# Fitting a nanobody to the loops of a tick SP-RING domain

A binding site made mostly of loops poses an awkward chemical problem: greasy side chains that favor burial sit beside charges and backbone groups that need polar partners. The target here, an SP-RING-type domain-containing protein from Amblyomma americanum, presents such a surface, and the binder is a nanobody (VHH).

Target sequence: MFLPTCASCGVQVSLDCPLAQRTINIPCRGVRCGHAQCFDVYSYLGCHEATLEPSWCCPVCREKVFVQDIRVDVFTLNILIRAGARFNAVELRADGSCEFPTSGDDRNVSGGKDSSAKAEAAP

Starting nanobody: QVQLQESGGGLVQAGGSLRLSCAASGSISSFNFLDWDRQAPGKQRELVATILKYGGIKYADSVKGRFTISRDNAKNTVYLQMNSLKPEDTAVYYCNAGRYDRGGKLIDYWGQGTQVTVSS

Structure prediction before any mutation:
């Protein structure tokens, strides 16, 4: 697991896979990857096993990641479980804590309440 | 289909500065990487600097502290600020950008290059 080196700043990571561009199911990185960002293990395997000349390059840093180099990232997996599809990003702090975005896009709040709906409800 | 066009190269004295620009014909915000590479005569092309969409900025050891890569998404332009230039920085500099298609295949685009010559 990679944490930021600056105690006063966090590292943003996407909970969407950089390769598949949809929510990571099983997050992984290669053993040589130097970044917190994960990709989805099955999307990665599917892409590279489906071609005659696979690159086997990490979609983040382009380092080689062969099947034996893949490591599931349990820390990110736990974050994904806690996010429950409600968030597509998280900030990782140097102390190991994580924070989901607080501004505006909590899909679970759905509310459905907006200004125009309120205006209509007044009638 | 994105086209990349470098500019800002030229002749400069050692210790001087240049700023290279790479103008893209389309959005650069979706690329997984934005690179500057260089190739000196008789040498292999080498990565100089990269912006990784999800992995930060990285530099070749030979340019750390002297070169700065940046971008302006509104102008679809990538920059390389080159300070404290040395004769060994003489090369053709190339802009390169890439992204993955739905099947995971890398689709990348290269500019034509711009010459940088550093005289002693």
């Amino acid at each position: 697991m990679f944490l930021p080196t600056c105690a006063s700043c966090g590292v943003q990571v996407s909970l969407d896979c950089p390769l598949a561009q949809r929510t990571i199911n099983i997050p992984c990185r290669g053993v040589r990857c130097g970044h917190a960002q994960c990709f989805d293990v099955y999307s990665y395997l599917g892409c590279h096993e489906a071609t005659l000349e696979p690159s086997w390059c990490c979609p983040v840093c382009r380092e080689k990641v062969f099947v034996q180099d893949i490591r599931v990232d349990v820390f990110t997996l736990n974050i994904l479980i806690r996010a429950g599809a409600r968030f597509n990003a998280v900030e990782l702090r140097a102390d190991g804590s994580c924070e989901f975005p607080t501004s505006g896009d909590d899909r679970n709040v759905s509310g459905g309440k907006d200004s125009s709906a309120k205006a209509e409800a007044a009638p | 289909q994105v086209q990349l066009q470098e500019s800002g190269g030229g002749l400069v004295q050692a210790g001087g500065s240049l700023r290279l620009s790479c103008a893209a014909s389309g959005s650069i915000s979706s690329f997984n990487f934005l690179d500057w590479d260089r190739q000196a005569p008789g040498k292999q092309r080498e990565l100089v600097a990269t912006i990784l969409k999800y992995g930060g900025i990285k530099y070749a050891d030979s340019v750390k502290g002297r070169f700065t890569i940046s971008r302006d998404n509104a102008k679809n332009t990538v920059y390389l600020q080159m300070n404290s230039l040395k004769p060994e920085d003489t090369a053709v500099y190339y802009c390169n950008a890439g992204r993955y298609d739905r099947g995971g295949k890398l689709i990348d685009y290269w500019g034509q290059g711009t010459q940088v010559t550093v005289s002693s």

All structures and binding outcomes here are computed, and none is measured. Numbering is sequential along each chain, with no antibody scheme applied. Each design adds a mutation to the baseline, meaning the best design so far.

## Design 1: K53R

The binder's Lys53, in CDR2, has no steady contact with the target. Carrying K53R, the binder is predicted to underperform the baseline. No reliable pose emerges, and the contacts don't explain why this charge-preserving swap hurts.

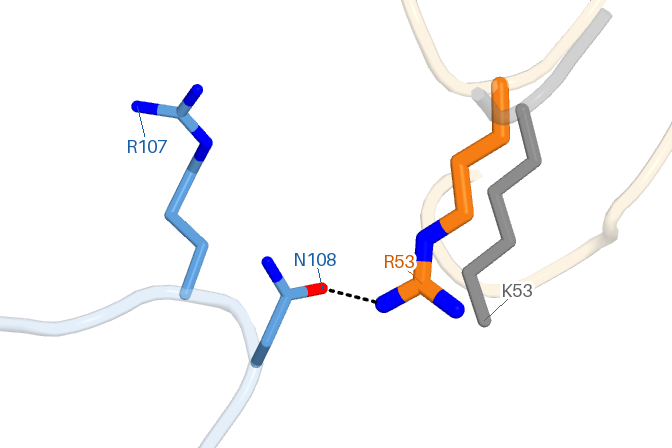
K53R near the target's Arg107 and Asn108, with the old side chain gray, the new one orange and target residues blue. In every panel, a dashed line is a polar contact in that particular model; the text counts only contacts that most of the models share.

## Design 2: K105S

The binder's Lys105, in CDR3, also lacks a lasting target contact. With K105S, the predicted hold is about unchanged. Serine finds no partner either, suggesting that this position matters little. Lysine stays.

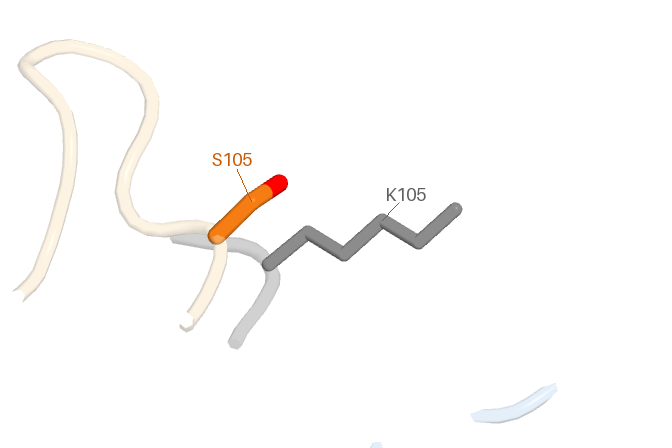
K105S, with no target residue close enough to draw.

## Design 3: L52P

Leu52 in CDR2 rests against the target's Cys61. The computed call for L52P is that binding is down. The complex cannot be placed confidently; proline may both shorten the reach to Cys61 and distort the backbone.

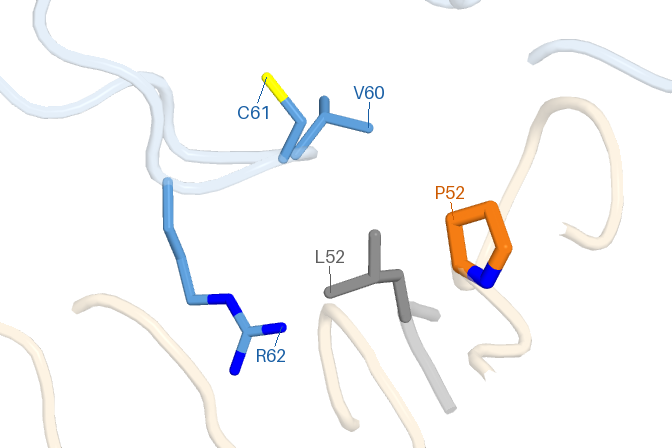
L52P with the target's Val60, Cys61 and Arg62.

## Design 4: F33E

Phe33 in CDR1 lies against the target's Arg62, which also forms a salt bridge with binder Asp35 and a hydrogen bond with binder Thr50. The F33E variant is predicted to bind far more loosely, with no dependable pose. Arg62 already has an acidic partner, so a second probably cannot repay the lost aromatic surface.

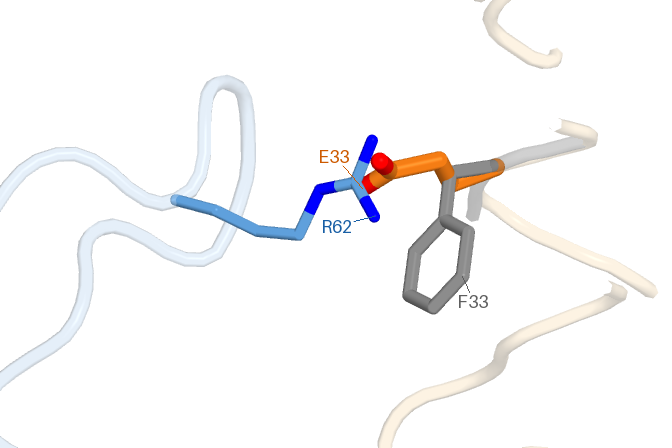
F33E laid onto the earlier design's pose, beside the target's Arg62.

## Design 5: G104S

Gly104 in CDR3 only grazes the target's Leu19 and Cys47. Carrying G104S, the binder is predicted to far outperform the baseline. Serine nestles against both residues and hydrogen-bonds to the Leu19 backbone, plausibly anchoring the loop with little added bulk. This becomes the baseline.

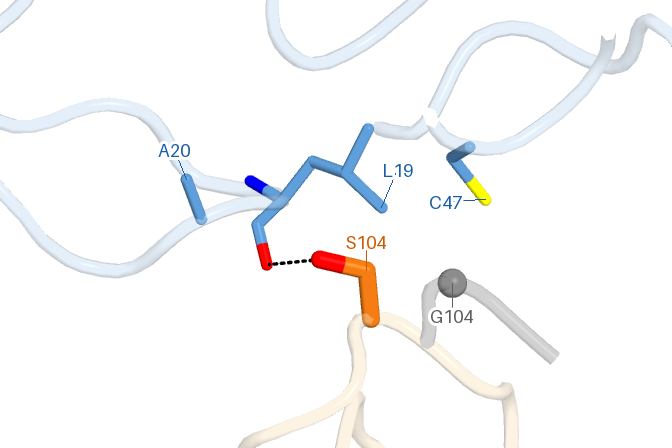
G104S with the target's Leu19, Ala20 and Cys47.

## Design 6: S104T

The binder's Ser104 now supplies that hydrogen bond and touches the target's Leu19 and Cys47. With S104T, the modelled hold loosens sharply, and the pose is uncertain. Threonine keeps the hydroxyl, so its extra methyl group likely crowds the site or turns the hydroxyl away.

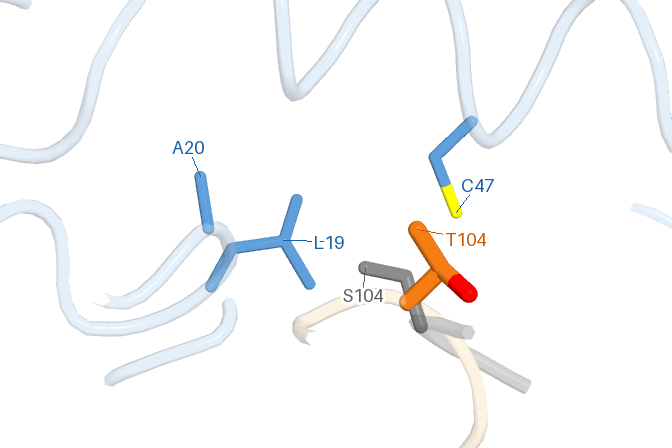
S104T with the target's Leu19, Ala20 and Cys47.

## Design 7: Y100F

Tyr100 in CDR3 sits against the target's Leu19 and Pro59 and makes a backbone hydrogen bond with Gln21. For Y100F, predicted binding is far down, and no convincing pose is found. Only the hydroxyl is removed, which suggests that it matters, although the contacts don't show why.

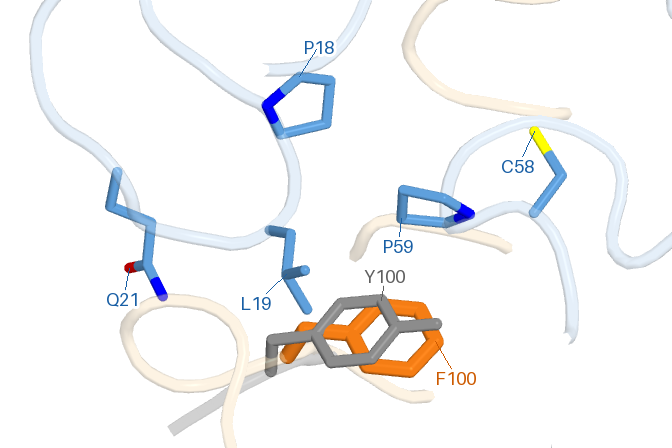
Y100F laid onto the earlier design's pose, with target residues including Leu19, Gln21 and Pro59.

## Design 8: Y100R

The baseline keeps Tyr100 against the target's Leu19 and Pro59. The Y100R variant is expected to bind far more weakly. Its placement is unresolved; a flexible, charged side chain is probably a poor substitute for tyrosine on these nonpolar residues.

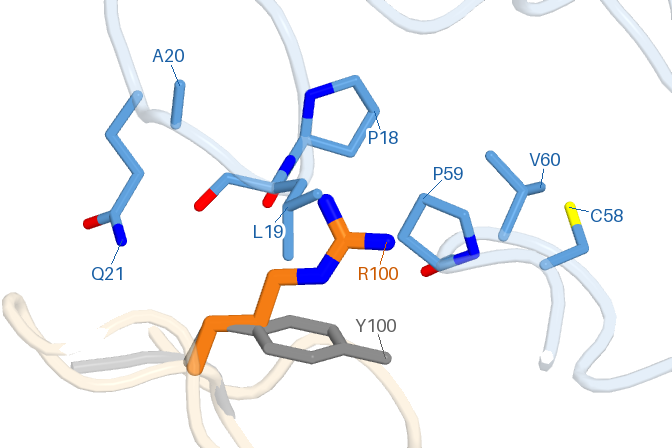
Y100R laid onto the earlier design's pose, with target residues including Leu19, Gln21 and Pro59.

## Design 9: Y54L

Tyr54 in CDR2 covers the target's Ser14, Pro18 and Gln37. Carrying Y54L, the binder is predicted to fall far short of the baseline, with no trustworthy pose. Leucine presumably lacks the breadth and polar tip to span this mixed patch.

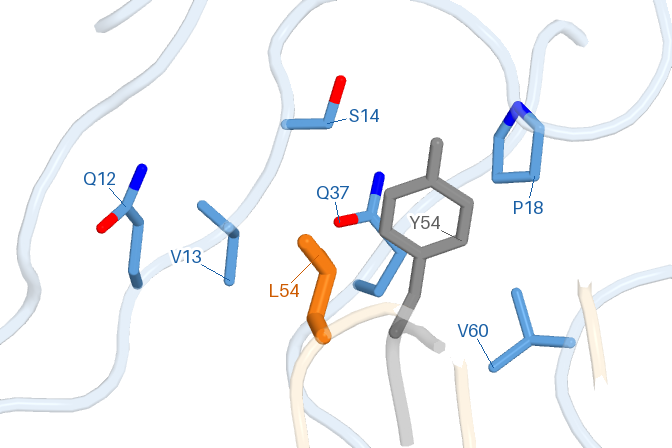
Y54L laid onto the earlier design's pose, with target residues including Ser14, Pro18 and Gln37.

## Design 10: G98L

Gly98 in CDR3 makes no consistent target contact. With G98L, the predicted hold tightens. Leucine merely brushes the target's Arg62, but the pose shifts: binder Phe33 reaches target Pro59, while binder Lys58 gains a hydrogen bond to the Cys61 backbone and a salt bridge with Glu63. The benefit therefore looks indirect. Leu98 joins Ser104 in the baseline.

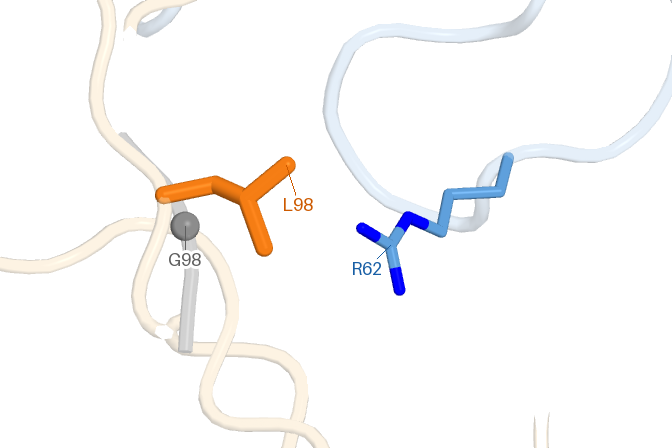
G98L beside the target's Arg62.

## Design 11: K53R

In the updated baseline, the binder's Lys53 still has no stable partner on the target. This time, computed binding for K53R is essentially flat. The pose moves, but arginine makes no lasting contact, so lysine stays. Compared with design 1, this suggests that a mutation's cost depends on its background.

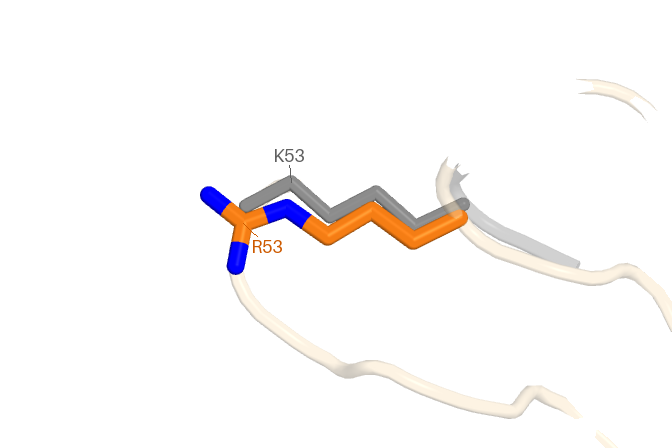
K53R, with no target residue near enough to draw.

## Design 12: Y100V

The binder's Tyr100 still contacts the target's Leu19, Pro59 and Gln21. The Y100V variant is predicted to be far looser than the baseline, and its pose is unreliable. Valine is probably too short to replace the ring, and it also lacks the hydroxyl.

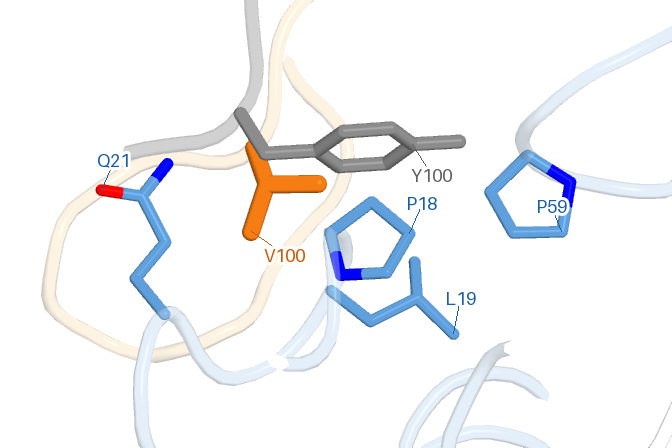
Y100V with the target's Pro18, Leu19, Gln21 and Pro59.

## Design 13: L52M

The binder's Leu52 now touches both Cys61 and Arg62 on the target. Carrying L52M, the binder is predicted to outperform the baseline. Methionine contacts only Cys61, and the pose shifts: binder Phe33 trades Pro59 for Val60, and binder Lys58 loses its bond to the Cys61 backbone. A flexible, unbranched side chain may settle better here, though the contacts alone don't account for the gain. Met52 is carried forward.

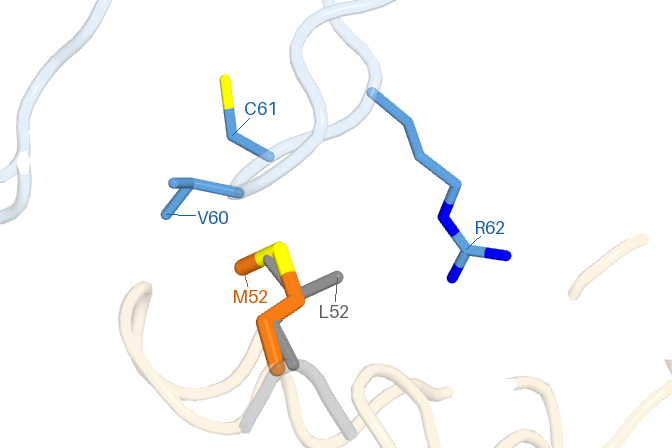
L52M with the target's Val60, Cys61 and Arg62.

## Design 14: S104I

The binder's Ser104 touches the target's Leu19 and hydrogen-bonds to its backbone. With S104I, the modelled hold loosens greatly. Isoleucine reaches Leu19, Cys47, His48 and Thr51 on the target but cannot make serine's bond. In the shifted pose, binder Tyr100 leaves Leu19, and both it and binder Asp101 lose their backbone hydrogen bonds with Gln21. As with threonine, branched bulk seems to disturb the fit.

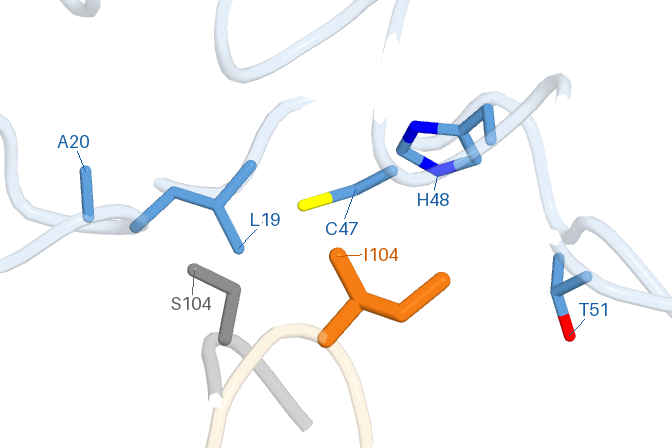
S104I with the target's Leu19, Ala20, Cys47, His48 and Thr51.

## Design 15: F33W

The binder's Phe33 now leans on the target's Val60 and Arg62. The computed call for F33W is roughly flat binding. Tryptophan keeps both contacts and adds Pro59 and a hydrogen bond to the Val60 backbone, while a pose shift brings binder Tyr54 against Val60. The larger ring appears tolerated, but the extra contacts bring no clear gain, so Phe33 stays.

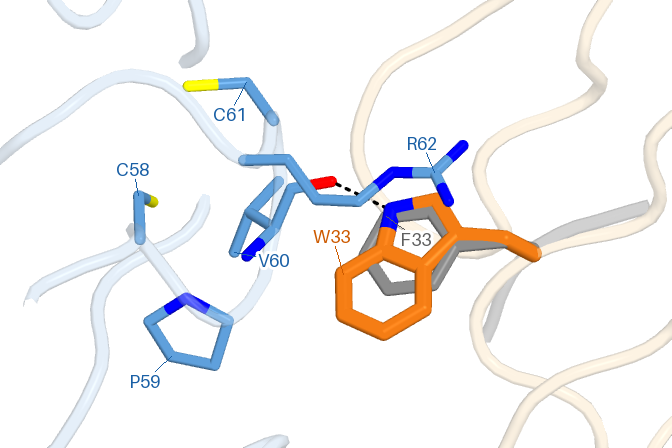
F33W with the target's Cys58, Pro59, Val60, Cys61 and Arg62.

## Design 16: Y54P

The binder's Tyr54 still spans the target's Ser14, Pro18 and Gln37. The Y54P variant is expected to bind far more loosely. Proline keeps Gln37 and picks up Val60 but loses Ser14 and Pro18. Like leucine, it probably cannot cover enough of this patch.

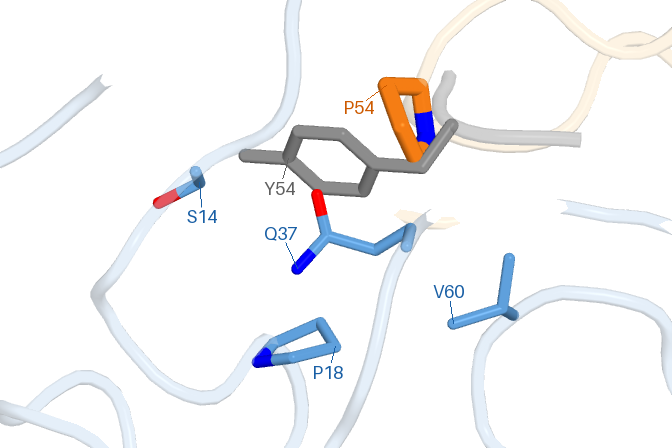
Y54P with the target's Ser14, Pro18, Gln37 and Val60.

## Design 17: Y100Q

The binder's Tyr100 continues to meet the target's Leu19 and Pro59, with its backbone hydrogen bond to Gln21. Carrying Y100Q, the binder is predicted to underperform the baseline by a wide margin, with no settled pose. Glutamine offers polarity without a ring and phenylalanine the reverse, so the site seems to need both.

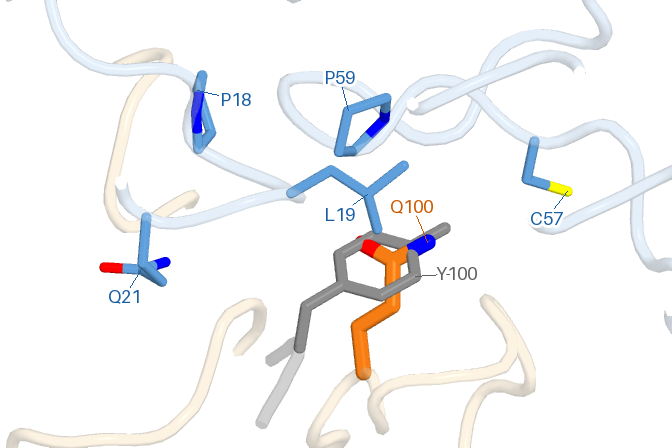
Y100Q with target residues including Leu19, Gln21 and Pro59.

## What this target wants from a binder

The best design is design 13, which combines G104S, G98L and L52M. It is predicted to bind far better than the starting nanobody, and its interface is modelled with confidence.

Final sequence: QVQLQESGGGLVQAGGSLRLSCAASGSISSFNFLDWDRQAPGKQRELVATIMKYGGIKYADSVKGRFTISRDNAKNTVYLQMNSLKPEDTAVYYCNALRYDRGSKLIDYWGQGTQVTVSS

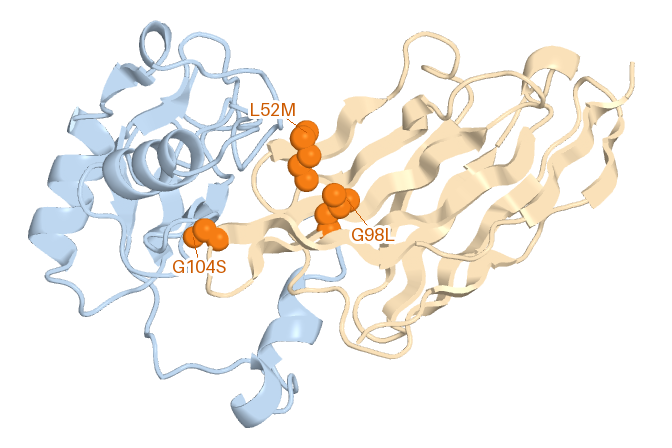
The final complex, with the target pale blue, the binder pale orange and side chains that differ from the start as orange spheres.

In CDR3, the predictions favor tyrosine at 100 against the target's Leu19 and Pro59, and a small, unbranched serine at 104 bonding to the Leu19 backbone. Binder residues 100 and 101 add backbone hydrogen bonds with target Gln21. Leucine at 98 seems to help by adjusting the pose.

In CDR1 and CDR2, they favor an aromatic ring at 33 against the target's Val60 and Arg62, flexible, nonpolar methionine at 52 against Cys61, and a broad tyrosine at 54 across Ser14, Pro18 and Gln37. Binder Asp35 and Thr50 engage target Arg62, and binder Lys58 pairs with target Glu63, though none of the three is tested by mutation.

The predictions argue against replacing either tyrosine, and against branched side chains at 104, glutamate at 33 and proline at 52. The changes tried at 53 and 105 offer nothing. Above all, they favor side chains that fit the loops and preserve the hydrogen bonds around the target's Leu19 and Gln21, since extra contacts alone do not reliably improve predicted binding.